# Editing a minibinder against an OmpW family protein

The target is an OmpW family protein from Hyphomicrobiales.

Target sequence: MSSLRVLSLALLASATALGAARAADIPEATTFVAPAPEDWSRFMVRVRAIGVLPDSSAKLNIPGSAHVSRNVMPEIDFSYFFTPNLAVEVICCASHHKISGRGALSGVKLGDAWVIPATVTAQYHFTNFGAFKPYVGAGVNYSIYFKEDDGPGISGLRLKNSVGVAAQVGFDYMIDEHWGLNFDLKKIYMEPKIKLTAGAADVRGKAKINPWVTGVGLAYRF

Starting binder sequence: DKEAEYILALFELAIDFLQLSIELYQAPEDPNEEEEKEIKRREKRLDENFEAMVETIFKFAQL

Co-folded model of the target and the binder:
Amino acid sequence: MSSLRVLSLALLASATALGAARAADIPEATTFVAPAPEDWSRFMVRVRAIGVLPDSSAKLNIPGSAHVSRNVMPEIDFSYFFTPNLAVEVICCASHHKISGRGALSGVKLGDAWVIPATVTAQYHFTNFGAFKPYVGAGVNYSIYFKEDDGPGISGLRLKNSVGVAAQVGFDYMIDEHWGLNFDLKKIYMEPKIKLTAGAADVRGKAKINPWVTGVGLAYRF
Amino acid sequence: DKEAEYILALFELAIDFLQLSIELYQAPEDPNEEEEKEIKRREKRLDENFEAMVETIFKFAQL
Repeated sequence: MSSLRVLSLALLASATALGAARAADIPEATTFVAPAPEDWSRFMVRVRAIGVLPDSSAKLNIPGSAHVSRNVMPEIDFSYFFTPNLAVEVICCASHHKISGRGALSGVKLGDAWVIPATVTAQYHFTNFGAFKPYVGAGVNYSIYFKEDDGPGISGLRLKNSVGVAAQVGFDYMIDEHWGLNFDLKKIYMEPKIKLTAGAADVRGKAKINPWVTGVGLAYRF
Repeated sequence: DKEAEYILALFELAIDFLQLSIELYQAPEDPNEEEEKEIKRREKRLDENFEAMVETIFKFAQL
């Protein structure tokens, strides 16, 4: 039950969805590729309440690990539909997290930081089922860490910007042609390098944050 | 019918995921050993729930 299994399933599911949808949407070999319909709403904005739930650990040059706190916050995302089925979603928000020690570092408050987990996903939406529009997606994350505040006895807390992948599943339930309800679930792989000084000891390594991000919200399509 | 059955299943998975998320958010940030086991159990259920949602969407898509 590792994050790799979830990512692998999401990537495989996204590839399979693209393949299955392609086979379902295009008749067999006697048909040329038809132009995409011109009359779909191309833009979508969603406002979500999201839970950011790190599945945190760390690989450090000393014994011990790290925990990153959970947070709940609003999110705005923007999506563009290249076809009725194929879309891209962009999110950018700022989240505050406390970082504490675990294992051999148990009881140590390492500090806190802000993160902007900028994420872009490609999505396939299944549109054969009326108002209910489930989707699967995969993408990339570029996270910027800033305003690191040292904990007691800690100096120089830094997290380096990170690049990772994201897996996504969700659905839009369209109330009318513009408004809908949204459920969204992402697993984001975020493993920044971390550095700090604890007393006289230099600590460095990789913080494995890898949060589940779950959200509900409203969608507006135009 | 089958379409409605899968739609209901996806809504139920979403609600279960939201409930797990709330339980994890409310969990102690500095857990003892028993609390840590419960957190890990819930995180495992999140993984399983994600897999179930993907599987259900693909079964739904085959209708």

All structures and binding changes described here were predicted by a computational model, not measured.

Variant 1. The edit F58D put an aspartate in the binder's second helix, in place of a phenylalanine that rested against target F126. The modelled interface deteriorated, and the starting design was kept. D58 had no stable partner on the target, and although binder I57 gained a contact with target V169, the salt bridge from binder K40 to target D55 was lost. A charged carboxylate was probably a poor match for this nonpolar patch.

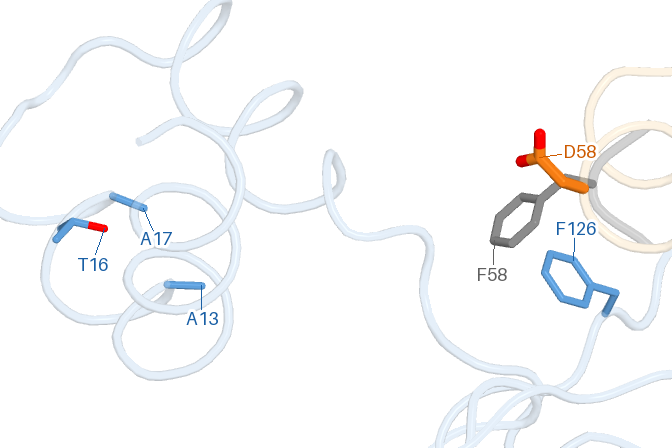
F58D beside target A13, T16, A17 and F126, with the old side chain in gray, the new one in orange and target residues in blue. Only one of the repeated predictions is pictured each time, with dashes for its possible hydrogen bonds; the text follows the consensus of the predictions, so the two can differ.

Variant 2. E43Y replaced a glutamate in the second helix that sat close to target D55, another negative charge. Predicted affinity rose sharply, and this became the best design so far. Y43 lay against target L53, P54, D55 and W212 and formed a hydrogen bond to the backbone of P54. Relief of the repulsion and the added ring packing probably both contributed, outweighing the loss of the salt bridge between binder K40 and target D55.

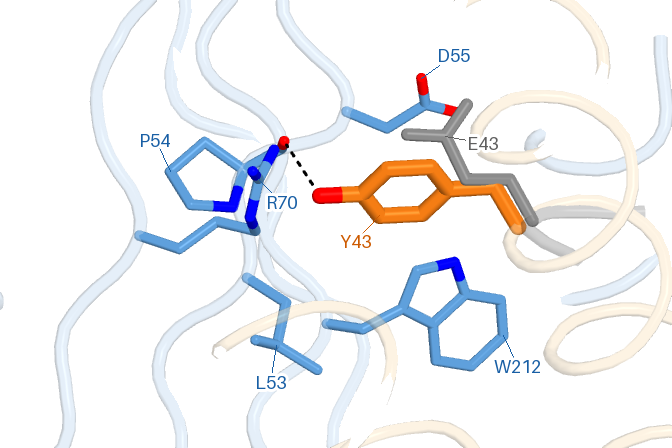
E43Y with target L53, P54, D55, R70 and W212.

Variant 3. L46I/F60M changed two residues of the second helix: L46, which touched target W212, and F60, which touched target F129, F132 and P134. The variant scored above the best design so far, and both edits were carried forward. I46 still met W212, while M60 kept the two phenylalanines but not P134. Some contacts elsewhere disappeared, including binder F11 with target Y173 and binder Y25 with target R70. The new hydrophobic shapes may have fitted more comfortably, but the contacts do not explain the gain, and neither edit can be credited alone.

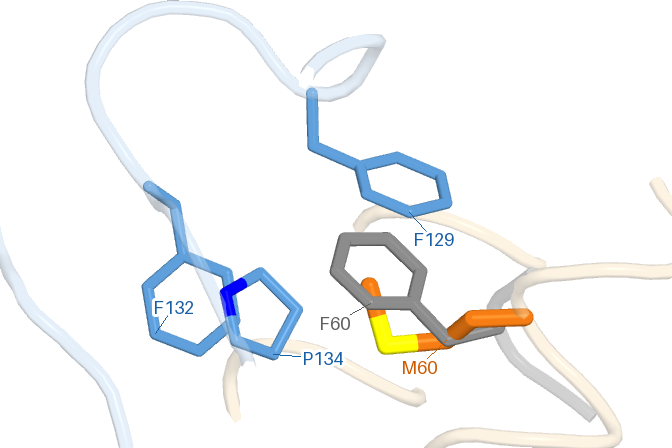
F60M with target F129, F132 and P134.

Variant 4. I46W/M53W placed two tryptophans in the second helix, where I46 had contacted target W212 and M53 had contacted target V169, F171 and F183. The pair was predicted to be very harmful and was dropped. The model could not place this binder on the target reliably, so its new contacts are unknown. The large rings may have overcrowded a closely packed surface, although either edit could have been responsible.

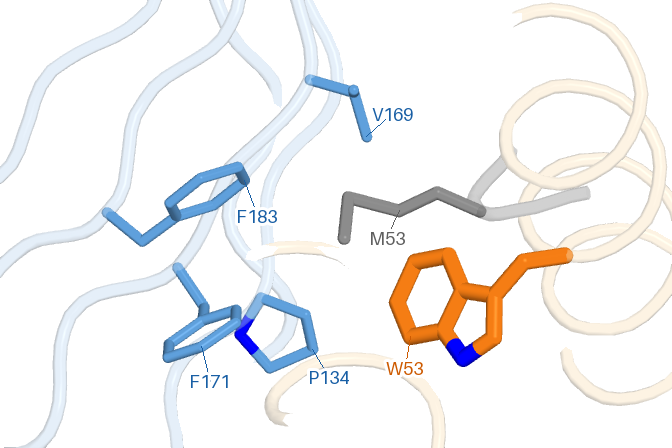
M53W with target P134, V169, F171 and F183, the variant being overlaid on the earlier design's pose.

Variant 5. F50K substituted lysine for a phenylalanine in the second helix that lay across target A167, Q168, V169, L185 and W212. Predicted affinity fell steeply, so F50 stayed. The lysine reached only L185 and W212. The likely cost was twofold: a narrow chain covered less of the target's strands than the ring had, and it brought a charge into largely nonpolar surroundings.

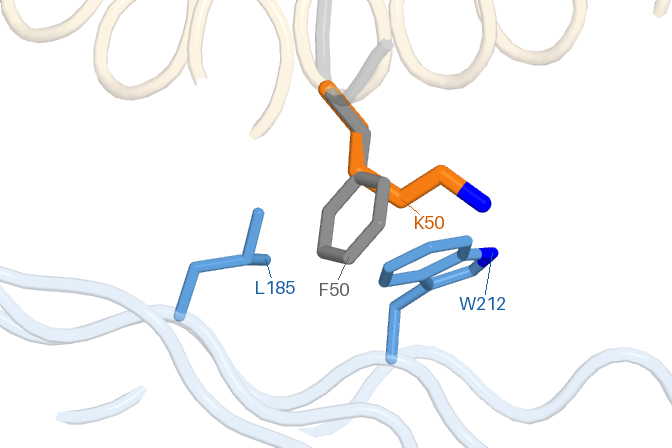
F50K with target L185 and W212, the old binder being overlaid on the new pose.

Variant 6. F58L exchanged binder F58, which in the best design so far touched target V136, for leucine. The edit was predicted to be harmless but brought no gain, and it was not kept. L58 settled against A13 and T16 in a target helix. Taken with the aspartate in variant 1, this suggests that the position accepted different hydrophobic shapes more readily than a negative charge.

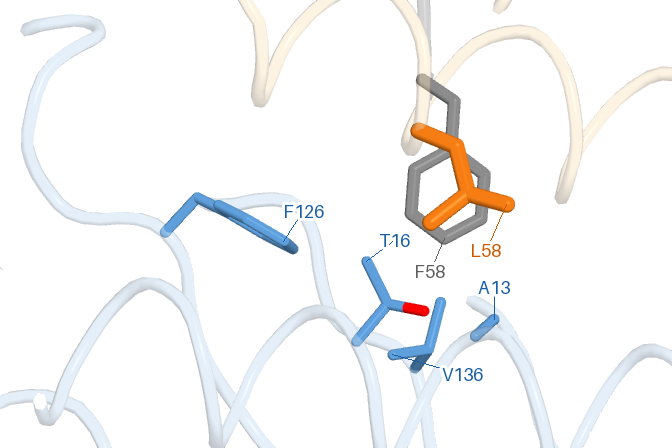
F58L with target A13, T16, F126 and V136.

Variant 7. L10V/E29H combined an edit in the binder's first helix, where L10 touched target F132, with one in its loop. There, E29 formed a salt bridge with target R70, hydrogen bonded to H67 and the R70 backbone, lay against S69, and used its own backbone to hydrogen bond to R102. This variant scored below the best design so far and was set aside. V10 kept target F132 and added F171, whereas H29 only grazed target H67, S69, S100 and R102. Loss of the glutamate's polar network is a plausible cause, but the two edits were not tested separately.

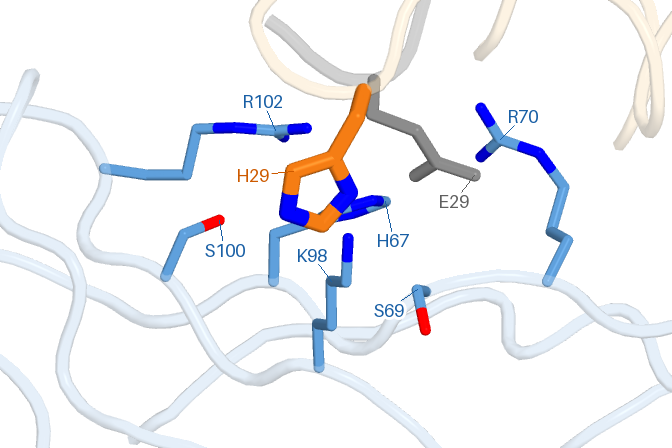
E29H with target H67, S69, R70, K98, S100 and R102.

Variant 8. Y43F removed the hydroxyl from binder Y43, which contacted target L53, P54, D55 and W212 and hydrogen bonded to the P54 backbone. Predicted affinity was essentially unchanged, and tyrosine was retained. F43 made the same packing contacts without the hydrogen bond. Among the shifts elsewhere, binder S21 gained a hydrogen bond to target T214. The benefit in variant 2 therefore seems to have come mainly from adding a ring and removing a charge, with little owed to the hydroxyl.

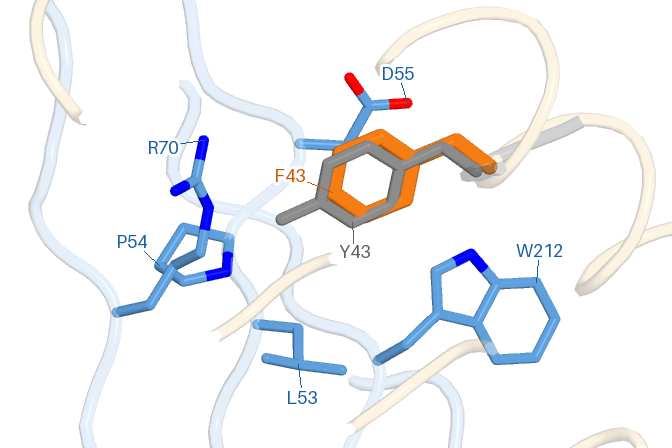
Y43F with target L53, P54, D55, R70 and W212.

Variant 9. A14W enlarged an alanine in the first helix that sat against target F171 and F183. The edit was expected to hurt binding and was not carried forward. W14 kept both partners and also reached target D184, G215 and V216, but binder F17, L18 and M53 all lost contact with target F183. The tryptophan apparently made room for itself at its neighbours' expense, which shows why one residue's added contacts need not improve the whole interface.

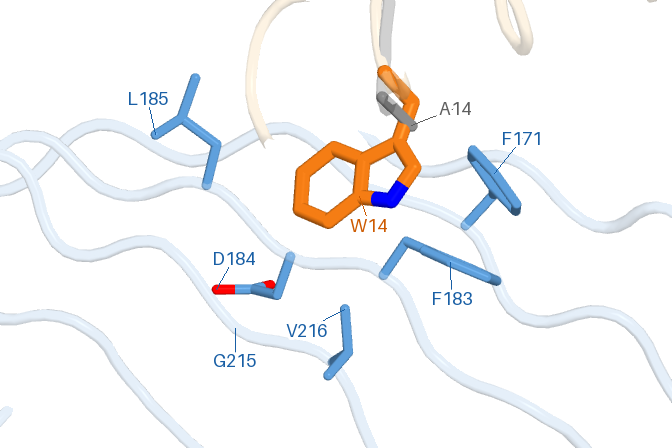
A14W with target F171, F183, D184, L185, G215 and V216.

Variant 10. D47E lengthened an acidic side chain in the second helix that leaned on target W212. The modelled interface neither improved nor deteriorated appreciably, so D47 remained. E47 touched the same tryptophan. With charge and partner both preserved, the extra methylene group probably had little to act on.

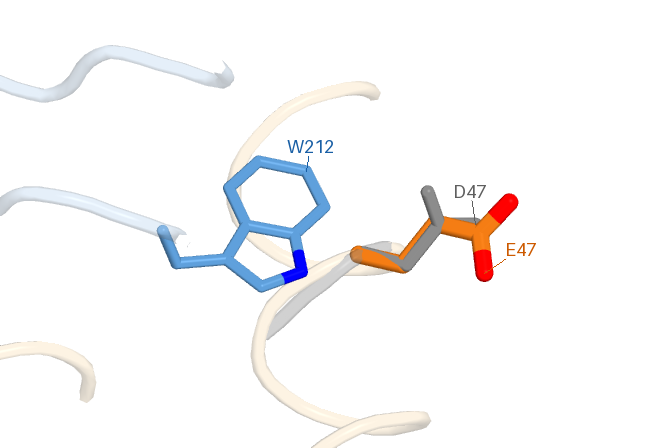
D47E with target W212.

Variant 11. F17S put a small, polar serine in the first helix, replacing a phenylalanine that contacted target F183 and L185. The modelled interface improved, making this the best design so far. S17 touched only F183, but binder L18 and S21 now packed against target T214, and S21 also hydrogen bonded to it. Binder F58 lost its contact with target V136. Removing the bulky ring may have let the first helix sit more snugly on the target's strands. The S21 hydrogen bond is unlikely to be the whole explanation, because it also appeared in variant 8 without a net gain.

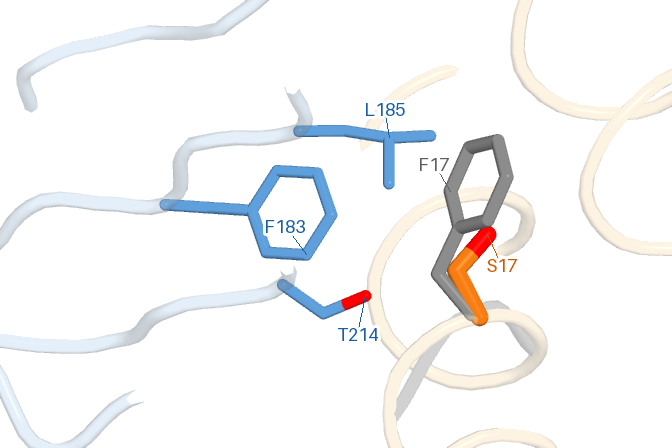
F17S with target F183, L185 and T214.

Variant 12. D47E was made again, now in the design carrying S17, where binder D47 touched target M1 as well as W212. The variant scored about level with the best design so far and was not adopted. E47 held on to W212 but not M1, which suggests that the M1 contact counted for little.

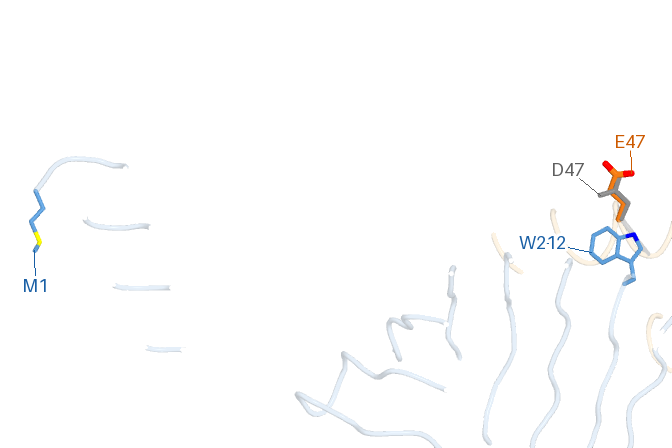
D47E with target M1 and W212.

Variant 13. V54L introduced a somewhat larger hydrophobic residue in the second helix, where valine touched target V169. It was expected neither to help nor to hurt, and V54 stayed. L54 kept V169 and extended to target L9 and V136. There seemed to be room for the longer side chain, though the contacts do not show why the extra packing brought no benefit.

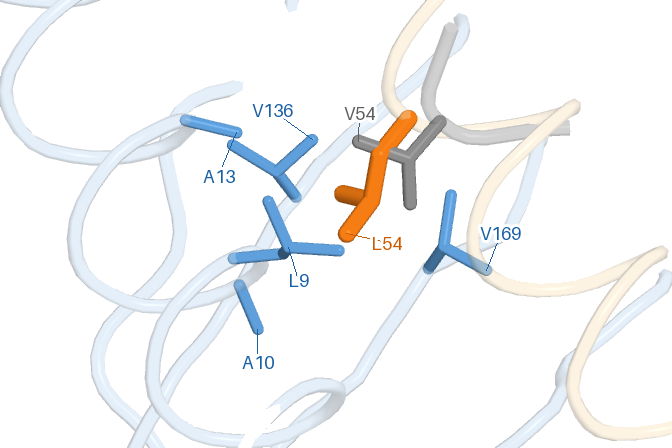
V54L with target L9, A10, A13, V136 and V169.

Variant 14. A14Y/D47Q edited both binder helices, at A14, which touched target F171 and F183, and at D47, which touched target M1 and W212. Predicted affinity hardly moved, and neither edit was kept. Y14 retained the alanine's partners, added target D184, T214 and V216, and hydrogen bonded to the backbone of G215, while Q47 touched only W212. Binder F11 gained target F183, but binder S17 and L18 lost it, and L18 also lost T214. As with tryptophan, a large ring at position 14 appeared to displace its neighbours. Here the gains may have balanced the losses, although a contribution from D47Q cannot be excluded.

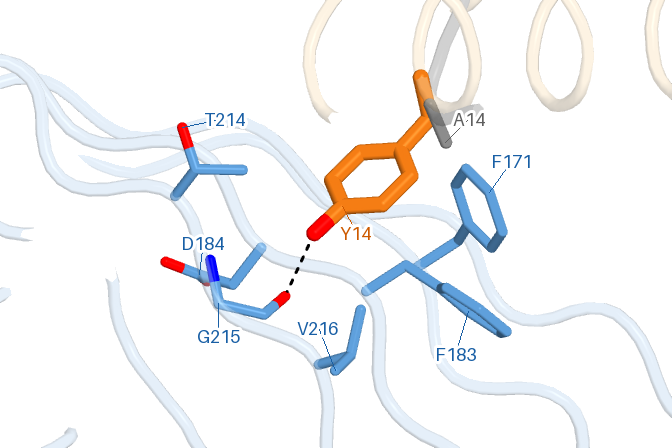
A14Y with target F171, F183, D184, T214, G215 and V216.

Variant 15. D47E/F50E placed two glutamates in the second helix, where D47 had contacted target M1 and W212 and F50 had covered target A167, Q168, V169, L185 and W212. The modelled interface deteriorated severely, and the variant was discarded. E47 kept W212, and E50 touched only V169. Because D47E alone had been neutral in the same design, F50E was the likely cause. As with lysine in variant 5, a charged chain seemed unable to stand in for the ring on this hydrophobic patch.

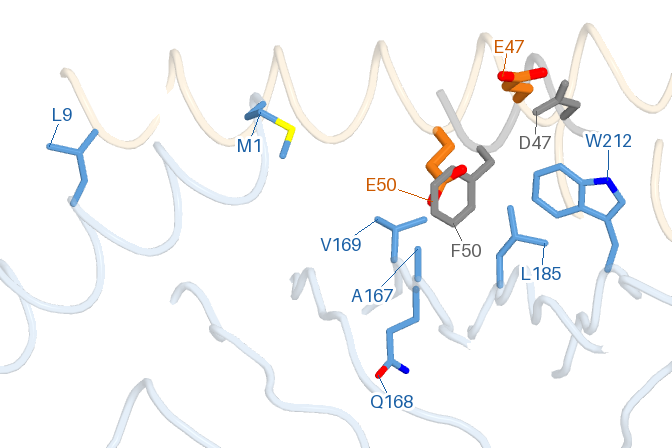
D47E/F50E with target M1, L9, A167, Q168, V169, L185 and W212.

Variant 16. Y43F was repeated in the design carrying S17, where binder Y43 still lay against target L53, P54, D55 and W212 and hydrogen bonded to the P54 backbone. The edit was predicted to be neutral, so Y43 stayed. F43 preserved the packing without the hydrogen bond, and binder S17 lost its contact with target F183. Once more, the hydroxyl appeared dispensable.

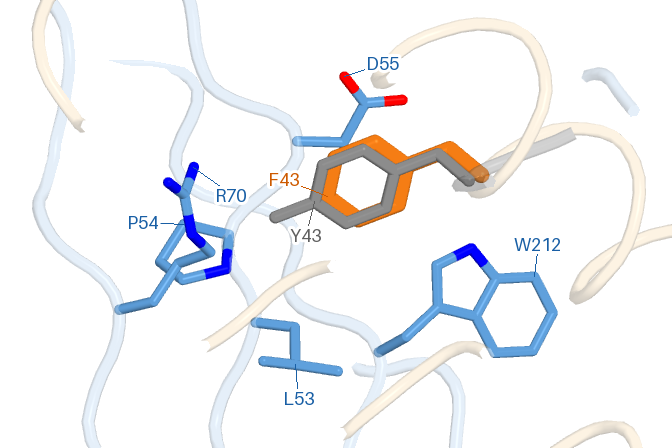
Y43F with target L53, P54, D55, R70 and W212.

The best design overall was variant 11, which carried F17S/E43Y/L46I/F60M. It scored far above the starting design, and its interface was predicted with confidence.

Final binder sequence: DKEAEYILALFELAIDSLQLSIELYQAPEDPNEEEEKEIKRRYKRIDENFEAMVETIFKMAQL

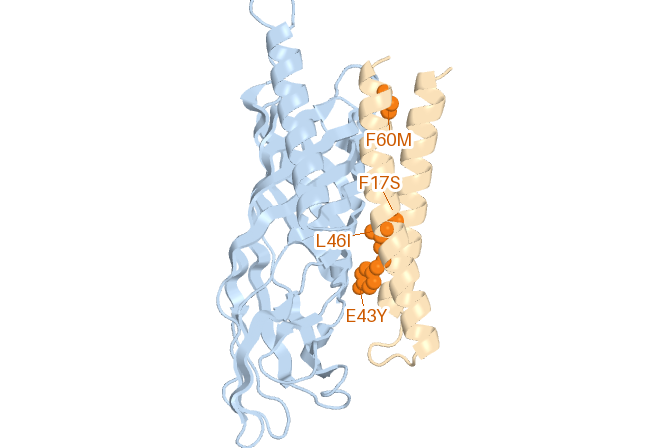
The final complex, with the target in pale blue, the binder in pale orange and the side chains that differ from the start as orange spheres.

Against this target, the predictions favor a binder that lays hydrophobic side chains across the strands, with aromatic rings at two positions. Binder position 50 favors phenylalanine, spanning the patch around target V169, L185 and W212. Position 43 favors tyrosine or phenylalanine against target L53, P54, D55 and W212. In the binder's loop, glutamate at 29 appears worth keeping for its polar contacts with target H67 and R70, although it was changed only alongside another edit.

Around these positions, the predictions favor fit over bulk. On the binder's first helix, serine is preferred to phenylalanine at 17 and alanine suffices at 14, leaving L18 and S21 to meet the target around T214. On the second helix, isoleucine at 46 and methionine at 60 are favored as a pair, leucine is tolerated at 54 and 58, and either acidic residue serves at 47. The changes to avoid in the binder are a charge of either sign at 50, an acidic residue at 58 or at 43 beside target D55, tryptophan at 14, and tryptophans at 46 and 53 together.